User: The target is Ribonuclease P protein component 4 from Methanomassiliicoccales.

Target sequence: MAKRRVTKKAASRIAEERMSALAEMSKTAARNGMDERAVRYVFIARMISQKTRTPMPEGFRFCKKCNTPFIPGRNCRVRLSGGRIVTTCERCNSVKRMPYSVER

Starting antibody Fv, with heavy (HC) and light (LC) chains each numbered sequentially: VH: EVKLEESGGGLVQAGGSMKLSCVASGFTLSSYEINWVRQSPEKGLEWVAEIDPQGPKSATHYAESVKGRFSISRDDSRSTVYLQMNNLRAEDTGIYYCTRPIYPGSYMKIYWGQGTSVTVSS VL: DIVLTQSPASLAVSPGQRATISCRPSESLDLFDMLLFNWFQQKPGQPPKLLIYAGSTLASGVPARFTGSGSGTDFSLNIHPMEEDDIAMYFCQQHLLETQTFGGGTKLEIK

The two are predicted to dock like this:
């Protein structure tokens, strides 16, 4: 079978599909208590993102330090403190602070 | 300091049994996947088994060459992973390492123990 | 299961020259499974050490004279320039989502 050359645009679309699948697989693994497998799936998605210069899936939240996909109430804590949303990763204890969306 | 230390190897007759231990320190073992990898001059490196972090859906996986004969388990209260090896064959001879891959950010690291030697005599 | 065939089994290279080690999966890897491909170095009396991961990314502390490349069924590790410190066994590995497999190894020596 002849080798098929992938264009840059087609490669980017393939990368988006693979990363979205990995993001969903990572959340499923985390829900099933398979934390290191979930971390590995996020890590692979990040490698695809870097190699193809394709952004991570929109709306996919994860710990940038340890690659835990966030599932609130299960592997991270979310609290309001000082006008910010404070997310704490329960796997590595890193803390992410972001302003909550208050228009005004 | 992260450390993995294997023990329990030695000489055993074919058809016999042996239990290896991997003692972990410097991290919370229950949160991590642990693998056994063996090495012999004839076959080189060969993955043997893995055990998931402790949890309700925790699973084990085995190489086809050991399935049904080997059993991996963990005792997180003692920070130890075990490899129970039954019905041993000459081809199981080798150095057995426990390993822990980690994925900090965009990097990969793998921790290896020093290995424990297993010799299966016929 | 995928089989990884390494060649040569043994290689002697003069200092300053290029060493090339080949690893061939029994099935063609698609565009992204290639990112699950790693290389290890093992010096005598030591456990293996991660050298390259994700096909071509150097592990921490690994000098730039090491290069991983390839696609499909043809992967290689290049060492240029060859140094005495590079005398070791080298293994390729594919770490698929549920299984792992290693190549048979290549012994690299000084000529």

All structures here are modeled, so every effect on binding is a prediction rather than a measurement.

What does LC Phe32Pro do in CDR-L1?

Reply: Phe32 lies against the target's Ile14, Ala15, Arg18 and Ile48. This candidate is expected to be a much weaker binder, and no reliable pose emerges. Proline probably leaves that largely nonpolar patch uncovered and may distort the loop.

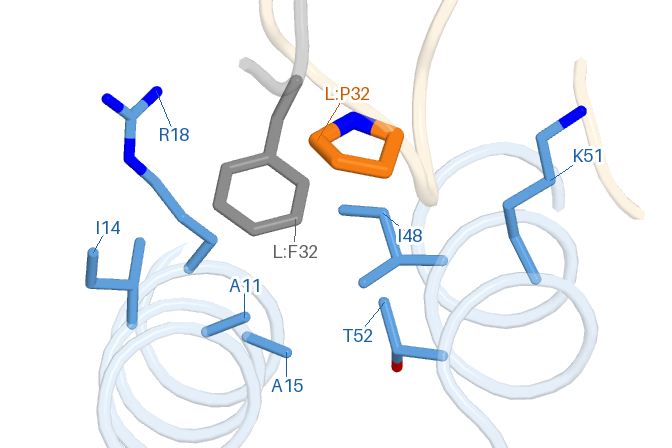
LC Phe32Pro, overlaid on the earlier pose near target Ile14, Arg18 and Ile48, with the old side chain gray, the new orange and target residues blue. Each close-up shows one of several predicted models, with close polar atoms joined by dashes; some don't hold up in repeat predictions, and the text doesn't count them.

User: And LC Ala54Phe in CDR-L2?

Reply: Ala54 touches target Met47. With phenylalanine, the Fv is expected to be a far weaker binder. Its placement becomes uncertain, perhaps because a space that fits a methyl group cannot hold a ring.

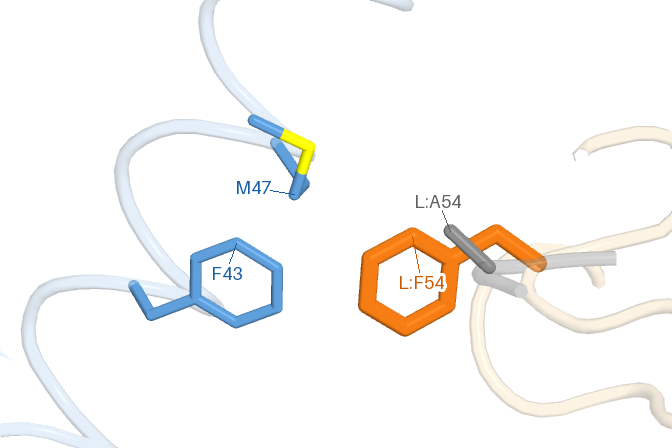
LC Ala54Phe beside target Phe43 and Met47.

User: What about HC Ser106Tyr with LC Met34Phe?

Reply: Ser106, in CDR-H3, hydrogen-bonds to target Gln50, while Met34, in CDR-L1, has no lasting contact. The pair is expected to make a much stronger binder and becomes the reference, the design to beat. Tyr106 rests on target Arg46 and Gln50, Phe34 makes no steady contact, and LC Phe32 gains target Thr52. A ring covering long polar side chains could explain the gain, though neither replacement is tested alone.

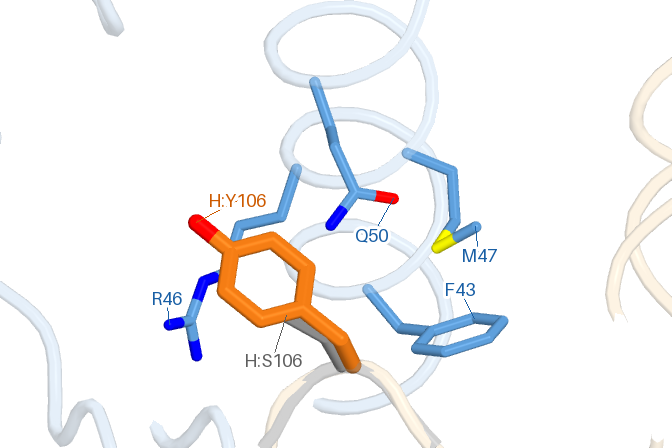
HC Ser106Tyr with target Arg46 and Gln50.

User: How does HC Pro53Asn fare in CDR-H2?

Reply: Pro53 sits against target Glu36. The candidate is expected to be a stronger binder and takes over as the reference. Asn53 hydrogen-bonds to the side chain and backbone of target Asp35. HC Gln54 also picks up target Asn32, Gly33 and Met34, while HC Lys57 leaves Asn32. Unlike proline, asparagine can donate hydrogen bonds, which probably suits this acidic stretch.

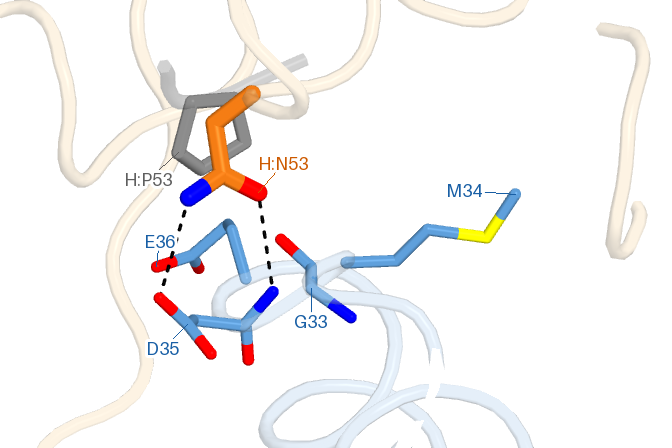
HC Pro53Asn near target Asp35 and Glu36.

User: What happens with LC Leu96Glu in CDR-L3?

Reply: Leu96 only grazes target Arg40. Predicted binding is about the same, so the reference stays. Glu96 finds no steady partner, which may explain the indifference, although HC His61 gains a hydrogen bond to target Arg37.

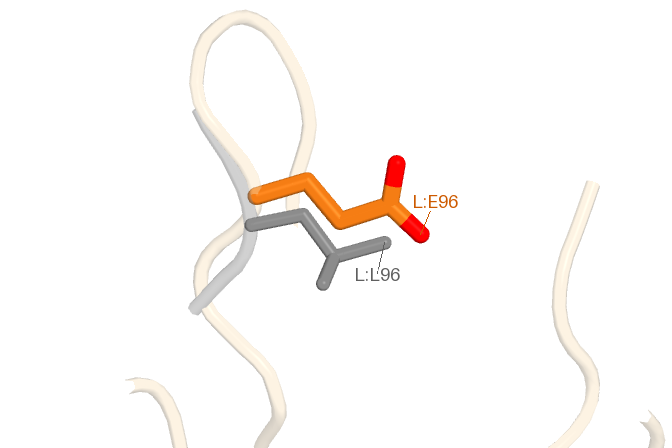
LC Leu96Glu, with no target residue close enough to draw.

User: And HC Tyr107Phe together with LC Tyr53Met?

Reply: Tyr107, in CDR-H3, brushes target Phe43, and the framework residue Tyr53 packs against it. A much weaker binder is expected, with no dependable pose. Losing ring-to-ring contact at LC 53 is a plausible cause, but the missing hydroxyl at HC 107 could also matter.

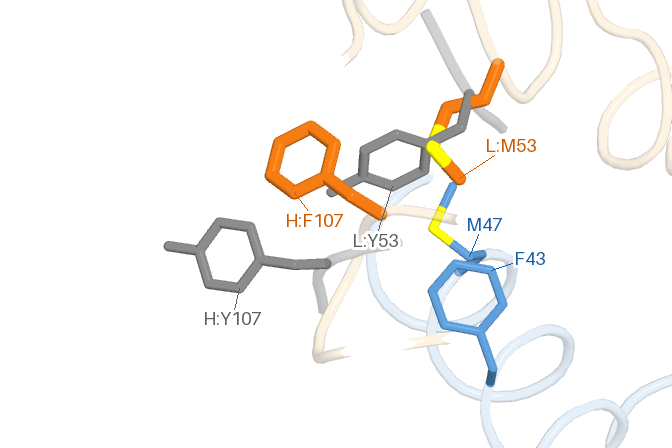
LC Tyr53Met and HC Tyr107Phe around target Phe43 and Met47.

User: What of HC Tyr106Asn with LC Leu35Tyr?

Reply: Tyr106 covers target Arg46 and Gln50, and Leu35, in CDR-L1, meets target Met47, Ile48 and Lys51. This combination is expected to be a far weaker binder. Yet Asn106 hydrogen-bonds to Arg46 and Gln50 and touches Met47, while Tyr35 keeps leucine's partners. The cause might be lost surface at HC 106, crowding at LC 35, or both.

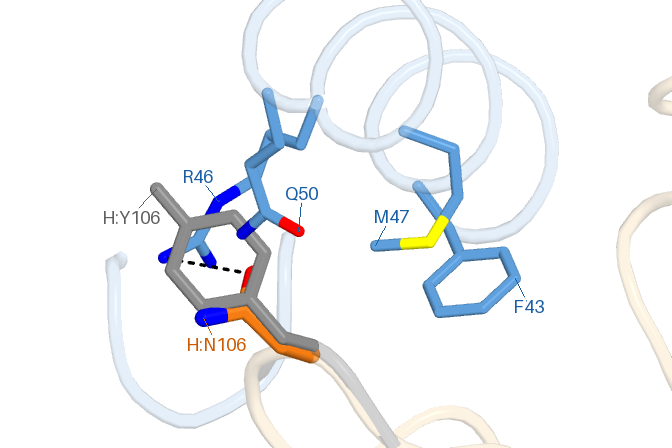
HC Tyr106Asn among target Arg46, Met47 and Gln50.

User: Does HC Ser31His in CDR-H1 change anything?

Reply: Ser31 hydrogen-bonds through its backbone to target Arg91. The candidate is expected to be a comparable binder and is not kept. His31 makes the same bond, which presumably depends little on the side chain.

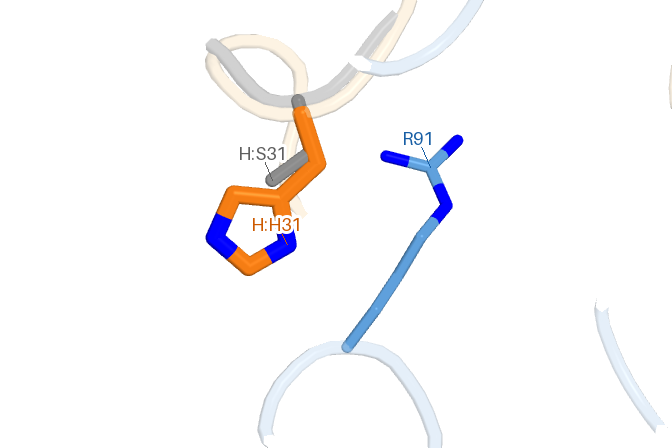
HC Ser31His beside target Arg91.

User: How about HC Tyr32Lys and Glu33Leu, in the same loop?

Reply: Both old residues touch target Glu36, and Tyr32 also meets target Arg91. Together the replacements are expected to give a stronger binder, which is the new reference. Lys32 only skims those partners, while Leu33 packs against Glu36 and adds a backbone hydrogen bond to it. HC Asp52 trades its salt bridge with target Arg37 for bonds to the backbone of Glu36 and Arg37, and HC Asn53 and Gln54 lose their bonds to the target's backbone. Less negative charge near Glu36 may help, but the credit cannot be divided.

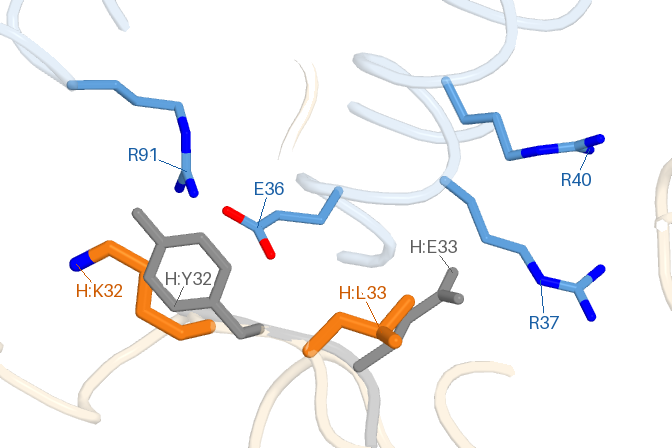
HC Tyr32Lys and Glu33Leu near target Glu36, Arg37, Arg40 and Arg91.

User: What follows from HC Gly105Asn in CDR-H3?

Reply: Gly105 uses its backbone to hydrogen-bond with target Asn67 and the backbone of target Lys65. An equally strong binder, roughly, is expected, and the reference holds. Asn105 keeps those bonds and adds one to target Arg46. Shifts elsewhere may offset that: LC Phe32 loses target Arg18, and LC Leu97 gains target Leu22 but loses its bond to target Arg37.

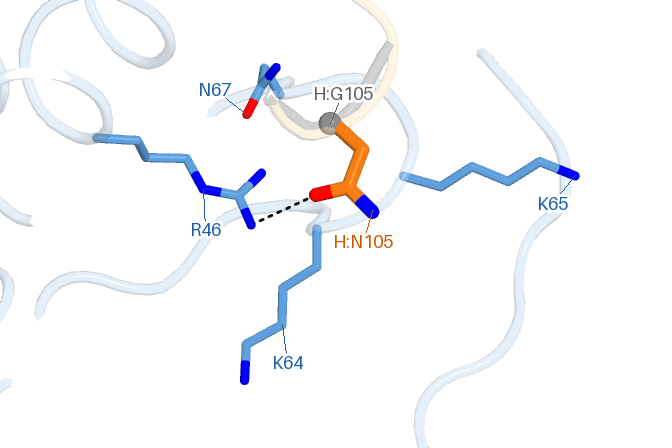
HC Gly105Asn with target Arg46, Lys65 and Asn67.

User: And HC Asp52Glu in CDR-H2?

Reply: Asp52 touches target Met34 and Glu36 and bonds to the backbone of target Asp35, Glu36 and Arg37. Expected binding hardly moves, so Asp52 stays. Glutamate keeps all these contacts while neighboring ones reshuffle, suggesting that the carboxylate matters more than its exact reach.

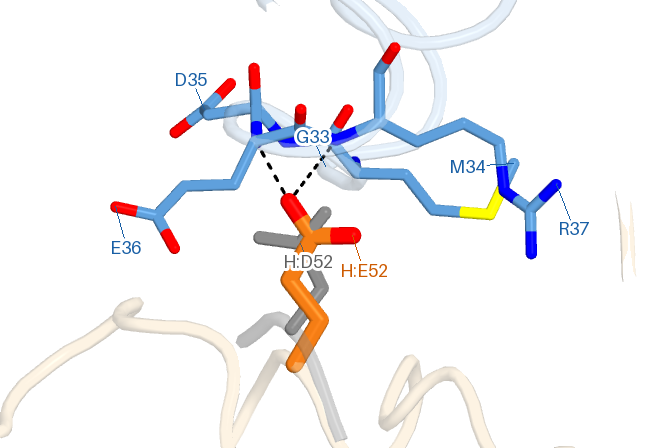
HC Asp52Glu along target Met34 to Arg37.

User: What about HC Tyr103Ile with Gly105Ser, both in CDR-H3?

Reply: Tyr103 lies against target Val39, Arg40 and Phe43, hydrogen-bonds to Arg40, and binds target Asn67 through its backbone. Gly105 holds target Lys65 and Asn67. The result is expected to be a much weaker binder. Ile103 packs only against target Glu36, and Ser105 loses the backbone bonds. Since HC 105 tolerates asparagine, losing the tyrosine is the likelier cause, though serine may contribute.

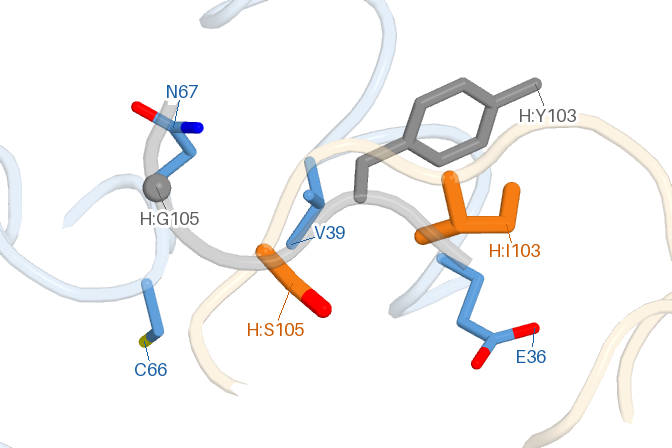
HC Tyr103Ile and Gly105Ser near target Glu36, Val39 and Asn67, with the old binder overlaid on the new pose.

User: What does HC Pro104Arg do between those positions?

Reply: Pro104 has only glancing contact with target Lys65 and Asn67. This candidate is expected to be a similar binder, leaving the reference in place. Arg104 merely skims those residues and target Cys66, so this side chain probably contributes little.

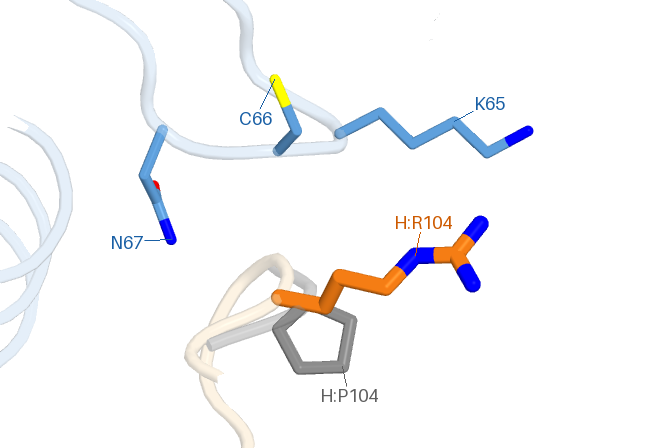
HC Pro104Arg beside target Lys65, Cys66 and Asn67.

User: And HC Tyr103Phe with LC Tyr53Arg?

Reply: Both tyrosines touch target Phe43, and Tyr103 also engages target Val39, Arg40 and Asn67. Expect a far weaker binder. Phe103 retains only packing against Arg40, Arg53 has no steady contact, and LC Ala54 loses target Met47. The missing hydroxyl may unseat CDR-H3, or arginine may suit this nonpolar spot on a basic target poorly. The pairing leaves that open.

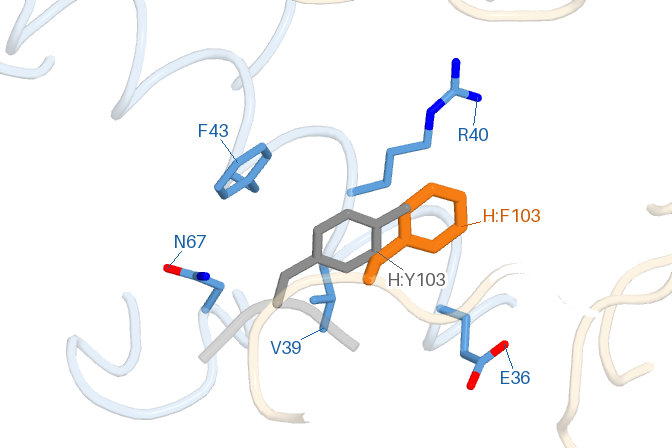
HC Tyr103Phe near target Val39, Arg40, Phe43 and Asn67.

User: How do HC Glu50Arg and Tyr106Asp fare?

Reply: Glu50, in CDR-H2, forms a salt bridge with target Arg37, and Tyr106 rests on target Arg46 and Gln50. The candidate is expected to be a much weaker binder, and its pose is unresolved. Arg50 would turn attraction into repulsion and Asp106 would cover less surface, so either could be responsible.

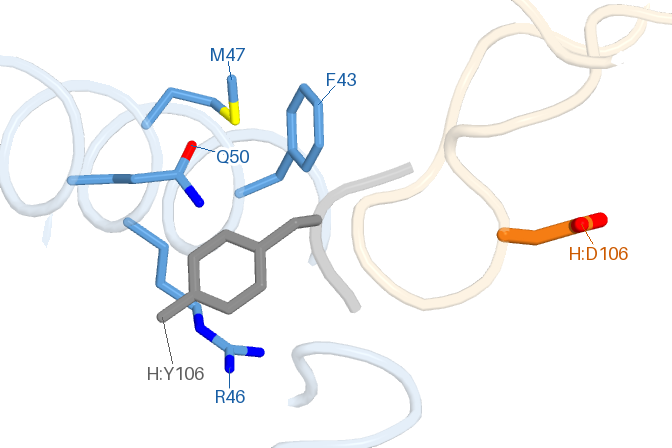
HC Tyr106Asp, overlaid on the earlier pose near target Arg46 and Gln50.

User: What about HC Tyr106Arg with LC Leu31Met?

Reply: Tyr106 has the same partners, and Leu31, in CDR-L1, grazes target Ala11. This pair is expected to be about as strong a binder as the reference, which stays. Met31 still grazes Ala11, while Arg106 packs against target Met47 despite the like charge of nearby Arg46. Size may therefore matter more than aromaticity at HC 106.

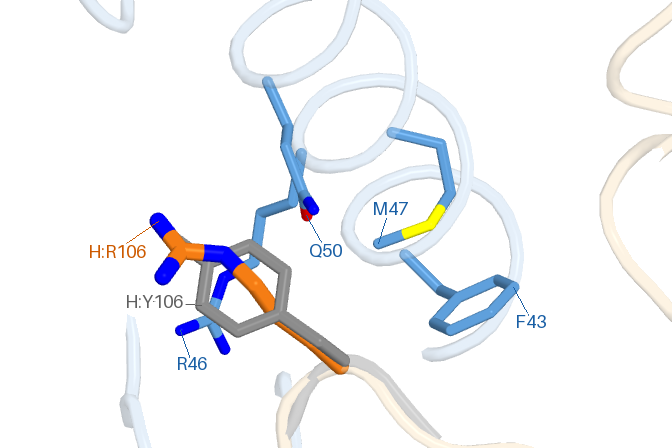
HC Tyr106Arg among target Arg46, Met47 and Gln50.

User: And HC Leu33Val with Ala59Thr?

Reply: Leu33 packs against target Glu36 and bonds to it through the backbone, while Ala59, in CDR-H2, brushes target Gly33 and Met34. Predicted binding is essentially unchanged, so neither is adopted. Val33 preserves leucine's contacts, Thr59 skims target Met34 and Arg37, and HC Asp52 swaps its hold on Glu36 for a salt bridge with Arg37. A smaller nonpolar residue seems sufficient at HC 33.

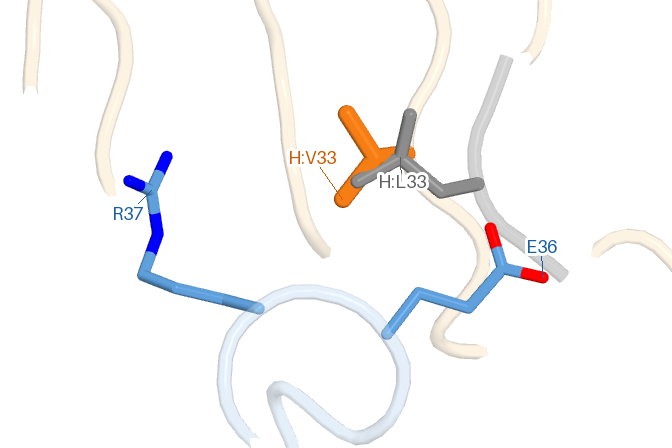
HC Leu33Val beside target Glu36 and Arg37.

User: Which design comes out best, and what does this target want?

Reply: The best carries HC Tyr32Lys, Glu33Leu, Pro53Asn and Ser106Tyr, plus LC Met34Phe. It is expected to be a much stronger binder than the start, and its modeled interface is confident.

Its sequence is: VH: EVKLEESGGGLVQAGGSMKLSCVASGFTLSSKLINWVRQSPEKGLEWVAEIDNQGPKSATHYAESVKGRFSISRDDSRSTVYLQMNNLRAEDTGIYYCTRPIYPGYYMKIYWGQGTSVTVSS VL: DIVLTQSPASLAVSPGQRATISCRPSESLDLFDFLLFNWFQQKPGQPPKLLIYAGSTLASGVPARFTGSGSGTDFSLNIHPMEEDDIAMYFCQQHLLETQTFGGGTKLEIK

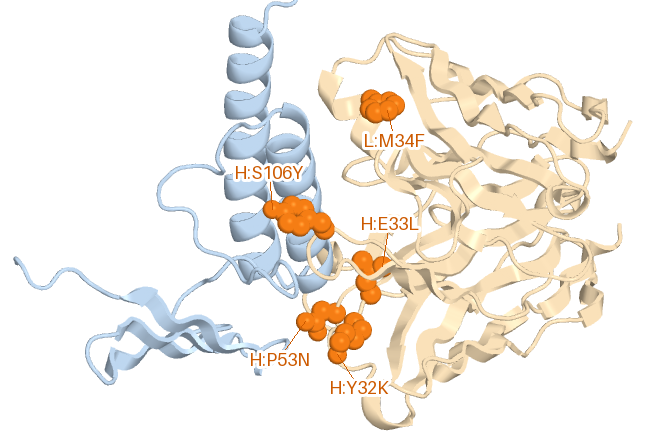
The whole final complex, with the target pale blue, the binder pale orange and side chains that differ from the start as orange spheres.

The predictions favor close packing along the target's helical face: LC Phe32 on Arg18 and Ile48, a small LC Ala54 and aliphatic LC Leu35 at Met47, and tyrosines at HC 103 and LC 53 around Phe43. HC 106 appears to need a large side chain near target Arg46, with its backbone neighbor HC 105 bonded to target Lys65 and Asn67.

Around target Asp35 to Arg37, they favor asparagine at HC 53, acids at HC 50 and 52, and lysine at HC 32 alongside a nonpolar HC 33. HC 31, HC 104 and LC 96 look tolerant of change.

They argue most directly against proline at LC 32 and a bulky ring at LC 54. On the less certain evidence of paired replacements, they also disfavor removing the tyrosines around target Phe43, shrinking HC 106, enlarging LC 35 or placing a positive charge opposite target Arg37.